# Editing a nanobody against a thiol-disulfide oxidoreductase

The target is a thiol-disulfide oxidoreductase from a Halobacteriovoraceae bacterium: MKKGKILYDSYCKVCNLEIEHYKKIDENNFFEYVDIMGEGFEAKAYNLKTEQVHKYFHVINNENQILIGVDAFAYIWNQLDTFPILQRMYHNKIGNLILNLGYKFFVRFRKYLPRKKCDDNYCNI

The starting nanobody, numbered sequentially along its chain: QVQLVETGGGLVQPGGSLRLSCTASGFPHKVANKTWYRQAPGKQRELVAVITWVMQFFNYTDSVRGRFTISRDNTKNMVYLQMNSLKPEDTAVYYCNVGIAMSWGQGTQVTVSS

The two are predicted to dock like this:
Amino acid sequence: MKKGKILYDSYCKVCNLEIEHYKKIDENNFFEYVDIMGEGFEAKAYNLKTEQVHKYFHVINNENQILIGVDAFAYIWNQLDTFPILQRMYHNKIGNLILNLGYKFFVRFRKYLPRKKCDDNYCNI
Amino acid sequence: QVQLVETGGGLVQPGGSLRLSCTASGFPHKVANKTWYRQAPGKQRELVAVITWVMQFFNYTDSVRGRFTISRDNTKNMVYLQMNSLKPEDTAVYYCNVGIAMSWGQGTQVTVSS
């Protein structure tokens, strides 16, 4: 009954493509999809800071564990049985390092990627 | 299979200090994020602190900021929580976790009482 929660940024076009894929294959509704750009979102409800939630990808699993970055993605891949090559990389020592370095690069340069233009009063980052 | 062992808890007076340690085996990825949680009686387990390896930052829940310090030794796959200026509301069982470990250790009891 308790669902995992995916905290995602609907304004990041690249990120949103990935989230839409997860929604499509999440046929059993393992996850609740929480838009951090949505009206009424409060990072404090998850014991997180707003800055951190917008900077790093967060997933809360069904045991209330907070997973960040590559760990968060790997949890999703495992639960939805998707991206099997990436799952194998995560469990490999060198592959795990490569995924984390790739994610660090993404976080550092994400601000140069296409974003949905702010056309609402809810663009508060 | 990941096995987590938390140590260092105990009974301490308000204002005291404790250092918790966590040993993780079966998940030897030094770059995995490491976290501390706590669970007070009758409450849900809550995040206390997180440390990331690759992004090299720390984050703490507001109630412990400035009093608790998380640190790590990635060569030994260990994580630590230094707890200073302890208050009765810090009384809880403390748990660590690494990466996407799907299980919890037994935790270590911290009791702050005069």

Every structure and every verdict on binding here is a computer prediction, with nothing measured.

## The binder's three loops and the target's D71

The binder's N33, in CDR1, hydrogen-bonds to the backbone of the target's I68, while its own backbone bonds to the target's D71. What does N33L do? It is predicted to weaken binding greatly, and the complex no longer has a reliable pose. Leucine's side chain cannot form hydrogen bonds, so the starting design may depend on that link to I68.

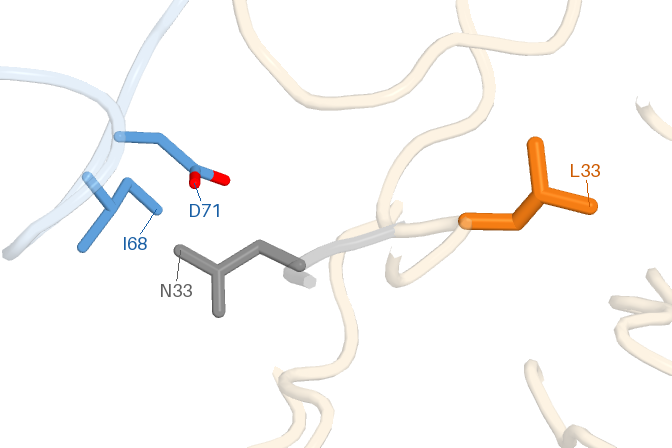
N33L laid onto the earlier pose near I68 and D71, with the old side chain gray, the new one orange and target residues blue. In every panel, a dashed line is a polar contact in that particular model; the description keeps to bonds found in a majority of the models.

In CDR2, M55 rests against the target's Y56 and Y103; in CDR3, I100 lies against the target's L67, D71, Y75 and Y90. How do M55H and I100T fare together? The modelled interface deteriorates, leaving no trustworthy pose to inspect. Both edits bring polar groups to largely hydrophobic surfaces, a plausible cost, though either could be responsible.

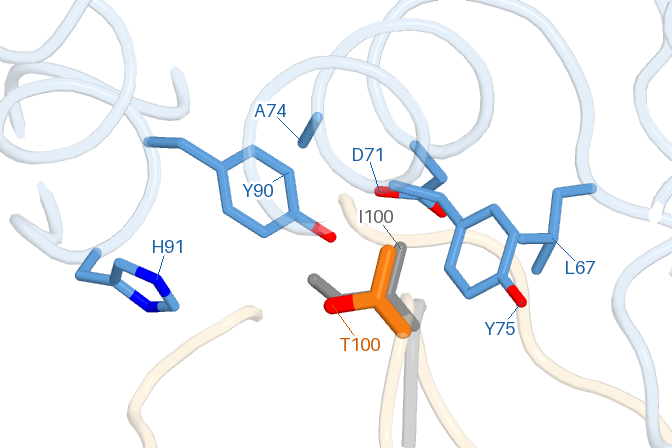
I100T with the target's L67, D71, A74, Y75, Y90 and H91.

What about F27S, F57M, N97Q and G99A at once? The binder's F27 touches the target's Y90, F57 meets its Q52 and Y56, N97 hydrogen-bonds to its Q65, and G99 only grazes its Q65, L67, D71 and Y90. Predicted binding is essentially unchanged. S27 and M57 hold no lasting contact, Q97 touches Q65 without the bond, and A99 reaches D71. New contacts from the binder's Q56, F58 and N59 may offset the losses.

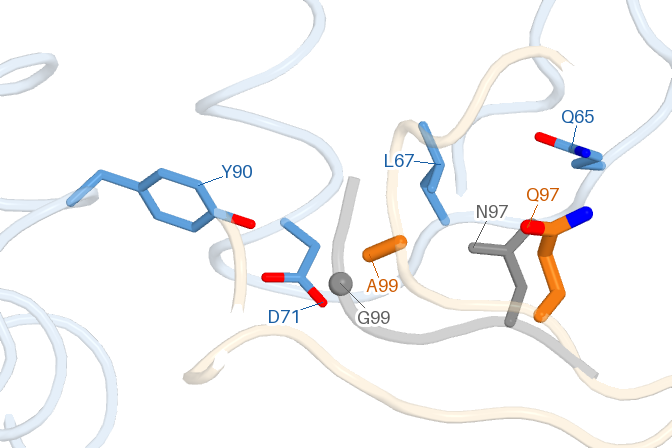
G99A and N97Q with the target's Q65, L67, D71 and Y90.

The starting design remains the working design, with F27 on the target's Y90 and T35 brushing the target's I66. What follows from F27L with T35N? The modelled interface deteriorates sharply, and no dependable pose emerges. Since the previous round tolerated losing the ring at 27, suspicion leans toward T35N, but neither edit is tested alone.

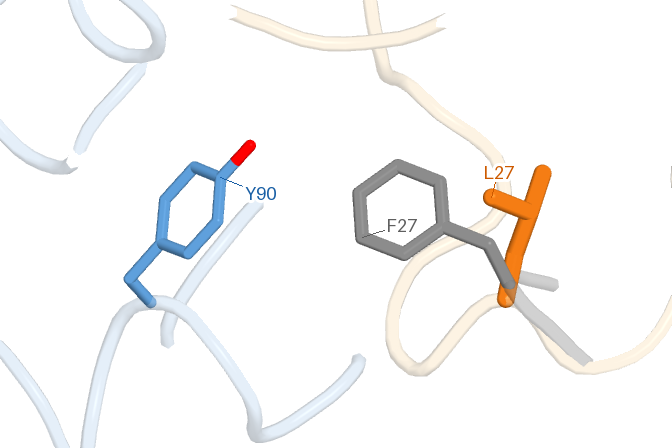
F27L laid onto the earlier pose beside the target's Y90.

The binder's G99 has no side chain and only skims the target's Q65, L67, D71 and Y90. What happens with G99S alone? The modelled interface holds level. The serine just brushes L67, and the pose shifts: the binder's N33 engages D71 more closely, while its M55 leaves the target's Y56. A small side chain seems to fit without adding much.

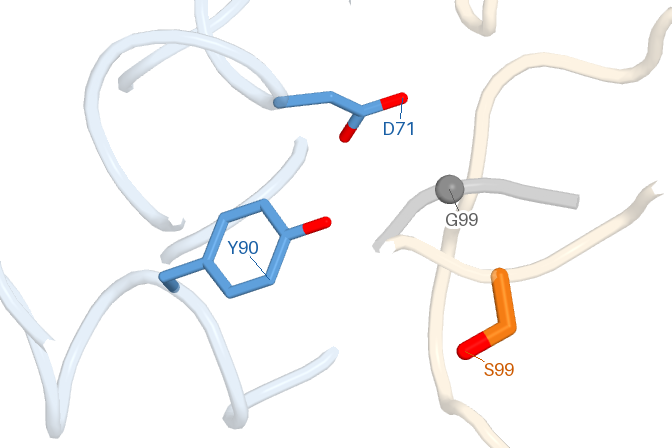
G99S with the target's D71 and Y90.

And G99R, at that same glycine beside the target's acidic D71? This edit is predicted to weaken binding severely, and the model cannot place the binder with confidence. Opposite charges attract, but a long arginine also needs room, which this spot probably lacks.

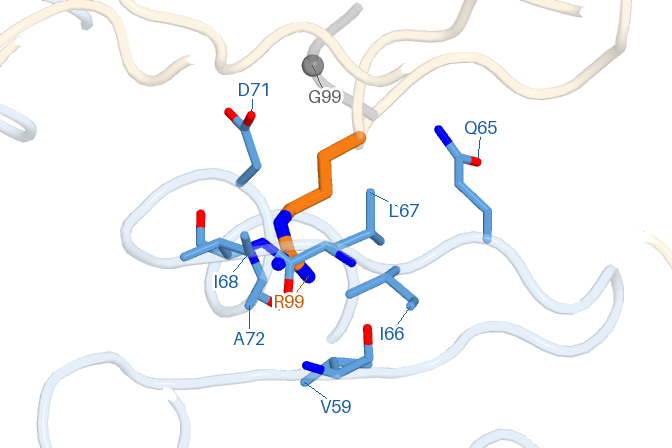
G99R laid onto the earlier pose among the target's V59, Q65, I66, L67, I68, D71 and A72.

The binder's K30 has no regular partner, while its I100 sits against the target's L67, D71, Y75 and Y90. How does the complex respond to K30D with I100Y? The modelled interface improves, and this becomes the working design. Y100 keeps L67, Y75 and Y90, extends to the target's A74 and N78, and hydrogen-bonds to its H91, although the binder's N97 loses its bond to the target's Q65. D30 lies near the target's K93, replacing a like charge with an opposite one. Broader packing and better-matched charge could both contribute.

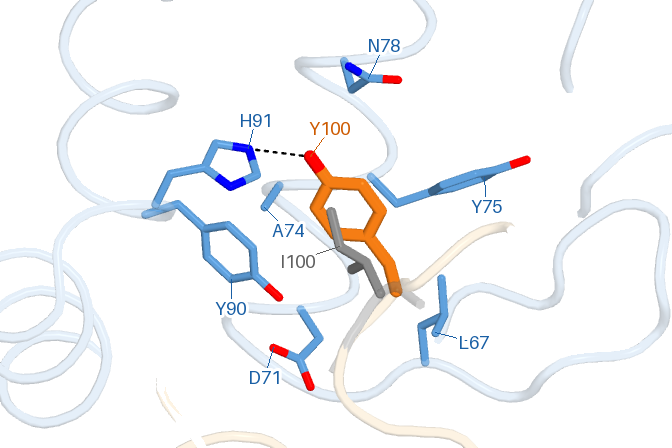
I100Y with the target's L67, D71, A74, Y75, N78, Y90 and H91.

## CDR2 around the target's Y56, and CDR3 beside its helices

In this working design, A32 only skims the target's D71, and F57 now lacks a consistent contact. What do A32D and F57Y bring? They are predicted to strengthen binding, and both are carried forward. Y57 hydrogen-bonds to the target's Q52 and nestles against its Y56 and I68, while D32 meets its N100. The added hydroxyl may anchor a loose ring, but the pair's effects cannot be separated.

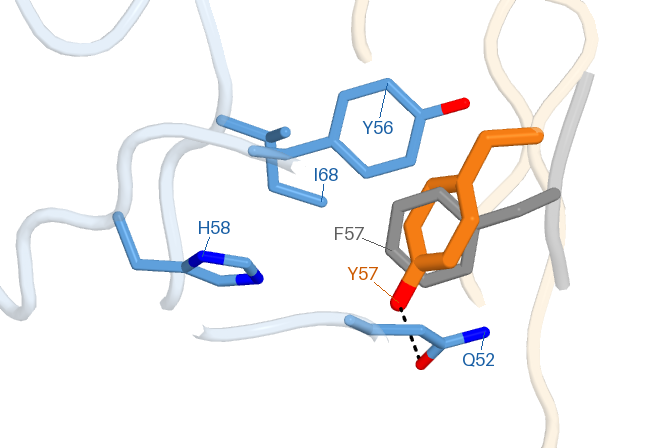
F57Y with the target's Q52, Y56, H58 and I68.

The binder's V54 lies on the target's N100, L101 and K104, with a backbone hydrogen bond to K104. What does the bulkier V54W change? Predicted binding stays about where it was, so valine remains. The pose moves, and tryptophan retains only N100. The binder's H29 and V31 gain contacts as its D32, N33 and M55 lose some, so the extra bulk appears merely to redistribute the interface.

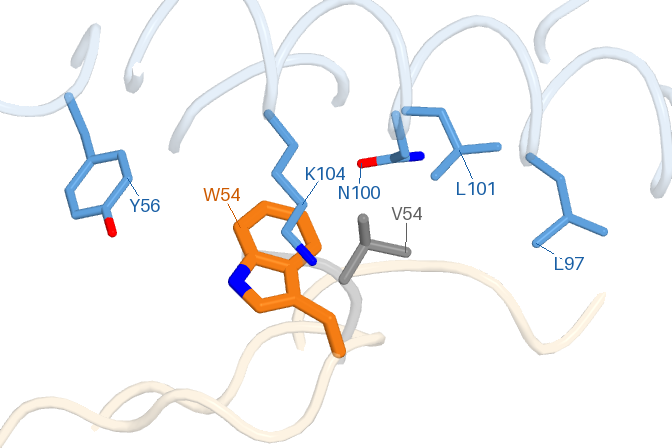
V54W with the target's Y56, L97, N100, L101 and K104.

Back in CDR3, G99 grazes the target's L67, D71 and Y90, and Y100 spans its helical patch and bonds to its H91. What of G99E with Y100F? The modelled interface deteriorates badly, with no credible pose. Phenylalanine gives up the hydroxyl, while glutamate puts bulk and negative charge beside D71. Arginine's effect at 99 makes glutamate the likelier cause, though this round cannot prove it.

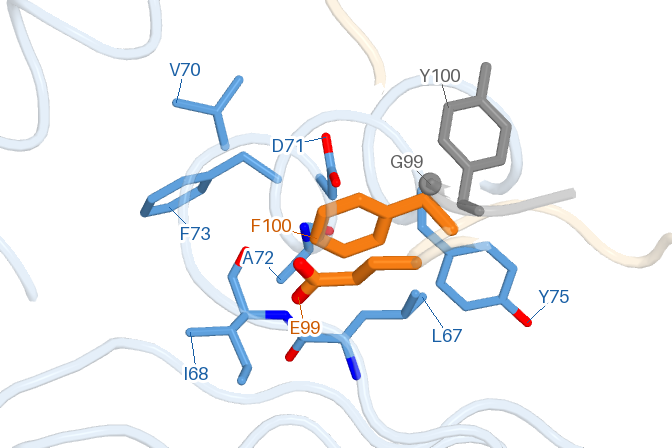
Y100F and G99E laid onto the earlier pose near the target's L67, I68, V70, D71, A72, F73 and Y75.

The binder's M55 now touches the target's Y56, I68, G69 and Y103. Does M55I, one hydrophobic residue for another, matter? It does: the modelled interface improves, and the edit joins the working design. I55 keeps Y56, I68 and Y103 and adds a backbone hydrogen bond to Y56. Nearby, the binder's Y57 settles against the target's H58. A stiffer, branched side chain may hold CDR2 in a better shape while preserving its hydrophobic packing.

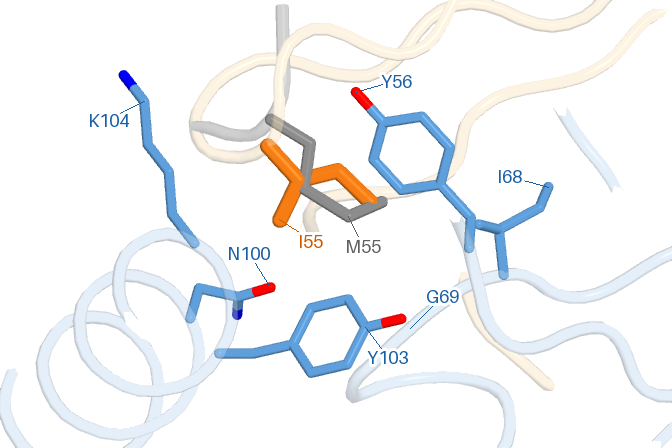
M55I with the target's Y56, I68, G69, N100, Y103 and K104.

How do F27Y, V31T, Y57N and Y100M work out together? The binder's F27 brushes the target's H91, and V31 its D71 and Y90. Y57 engages the target's Q52, Y56, H58 and I68, and Y100 covers the helical patch. The set is predicted to weaken binding. Y27 and T31 remain marginal, N57 loses hold of the target, and M100 keeps most of the packing but misses N78 and H91. The loss at 57 is the most complete and may matter most.

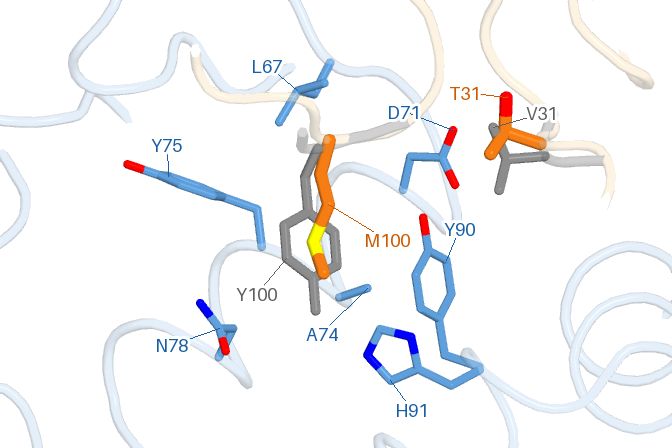
Y100M and V31T with the target's L67, D71, A74, Y75, N78, Y90 and H91.

## The target's strand at I66 to I68 and the surrounding rim

The binder's N33 now hydrogen-bonds to the target's D71 and I68 backbone, and its M102 leans on the target's Y75. What comes of the charged pair N33K and M102E? Predicted binding weakens steeply. K33 lies against the target's L67 and keeps the backbone bond to D71, but the side-chain bonds vanish. E102 hydrogen-bonds to Y75. A lysine charge confined beside a hydrophobic residue could be costly, although the glutamate may share the blame.

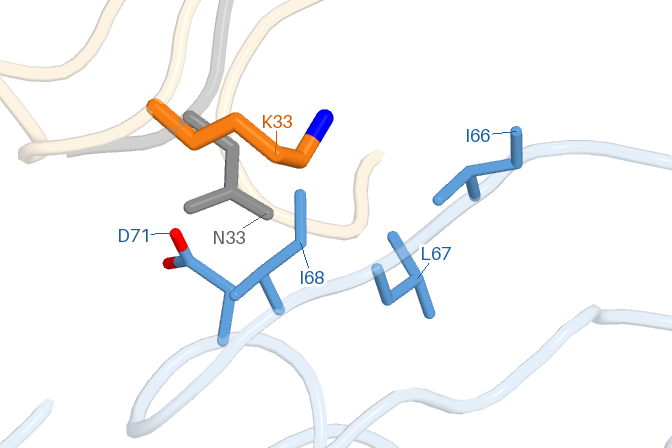
N33K with the target's I66, L67, I68 and D71.

The binder's P28 touches the target's H91, the residue to which Y100 bonds from its seat on the helices. What happens with P28G and Y100L? The modelled interface neither improves nor deteriorates appreciably, and the working design stands. G28 loses contact, while L100 sits on the target's D71, A74, Y75 and Y90 without bonding to H91. CDR2 gains some contacts as well. That hydrogen bond therefore seems dispensable here, provided hydrophobic packing remains.

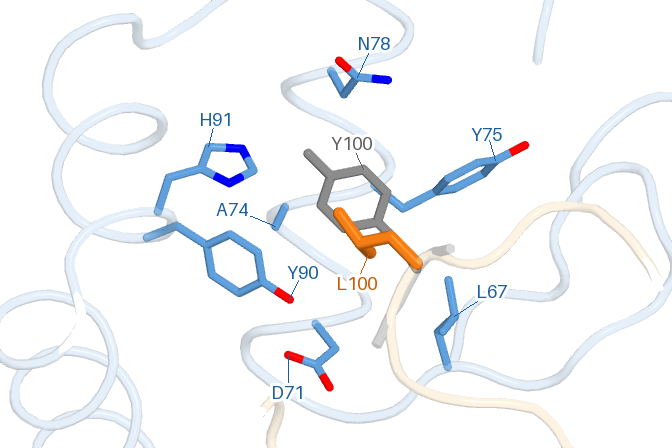
Y100L with the target's L67, D71, A74, Y75, N78, Y90 and H91.

What about H29F, N33L, A101S and M102Q in combination? The binder's H29 lies along the target's H91, N92, K93 and N96 and bonds to its Y90 backbone. N33 bonds to the target's I68 and D71, A101 skims its Q65, and M102 rests on its Y75. The modelled interface improves, giving a new working design.

F29 covers the same stretch without the hydrogen bond. L33 packs against the target's L67 and D71, keeping the backbone bond to D71. S101 bonds to Q65 through its backbone, and Q102 bonds to the target's N62 and E63. No single edit can claim the gain, but N33L, so damaging alone in the first round, is now accommodated. Perhaps the contacts acquired elsewhere make asparagine's bonds unnecessary.

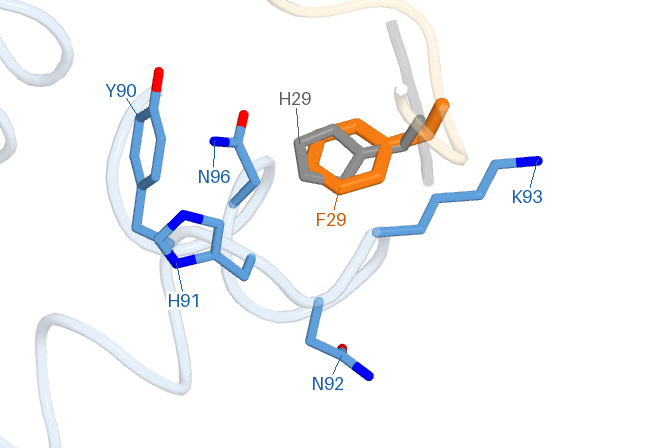
H29F with the target's Y90, H91, N92, K93 and N96.

With L33 against the target's L67 and D71, what does L33R do? It is predicted to weaken binding by a wide margin. Arginine still touches L67 but bonds to the target's I66 backbone, and the contact with D71 disappears. The binder's L47 also loses I66, and its Y57 loses the target's H58. As with lysine, a long, charged side chain seems to fit poorly despite the acid nearby.

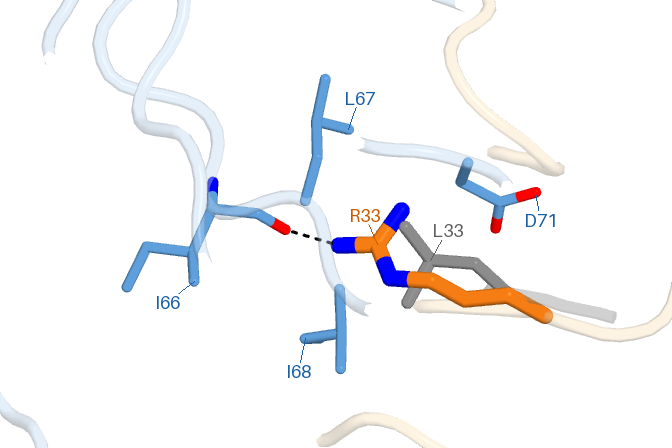
L33R with the target's I66, L67, I68 and D71.

The binder's P28 now only brushes the target's H91, and its F58 bonds to the target's Q52 through the backbone. Where do P28T and F58I lead? Predicted binding hardly moves, and neither is kept. T28 has no lasting contact and I58 just grazes Q52. A few neighbouring CDR2 contacts go, while the binder's I55 gains the target's K104. Both side chains appear peripheral.

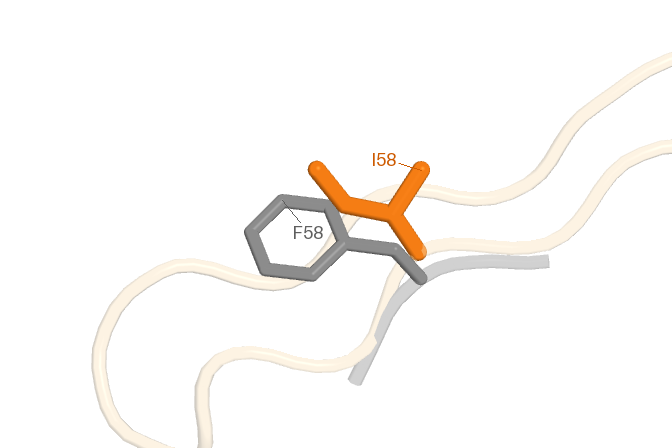
F58I, with no target residue close enough to be drawn.

## The whole interface

The best design carries H29F, K30D, A32D, N33L, M55I, F57Y, I100Y, A101S and M102Q. Its modelled interface is confidently placed and greatly improved over the start.

Its sequence: QVQLVETGGGLVQPGGSLRLSCTASGFPFDVDLKTWYRQAPGKQRELVAVITWVIQYFNYTDSVRGRFTISRDNTKNMVYLQMNSLKPEDTAVYYCNVGYSQSWGQGTQVTVSS

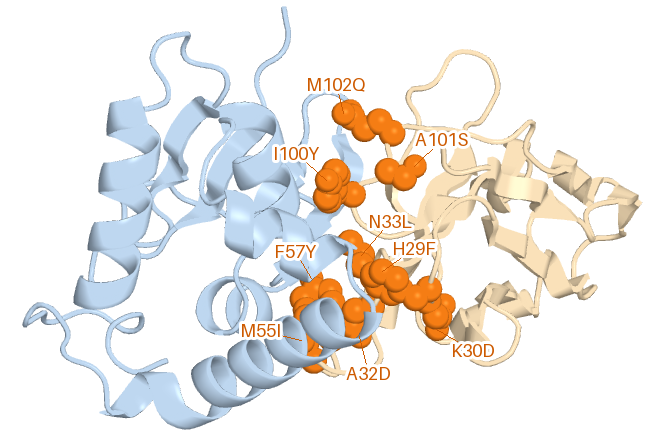
The final complex, with the target pale blue, the binder pale orange and the changed side chains as orange spheres.

So what does this target want? The predictions favor a sizeable hydrophobic side chain at binder position 100, against the target's A74, Y75 and Y90: tyrosine is retained, and leucine looks workable. In CDR2 they favor isoleucine at 55, against the target's Y56 and Y103, the only gain traced to a single edit. Tyrosine at 57 offers both a ring and a hydroxyl to the surface around the target's Q52 and H58.

With less certainty, since these edits arrive together, they favor phenylalanine at 29 along the target's H91 to N96 and neutral polar residues at 101 and 102 near its N62, E63 and Q65. The unedited framework residues Y37, L47 and W104 hold the target's E63, Q65 and I66.

Near the target's D71, fit appears to count for more than opposite charge. The predictions favor a small residue at 99 and a medium, uncharged one at 33, asparagine or leucine depending on the rest of the binder. They argue against arginine at either position, and probably against lysine at 33 and glutamate at 99.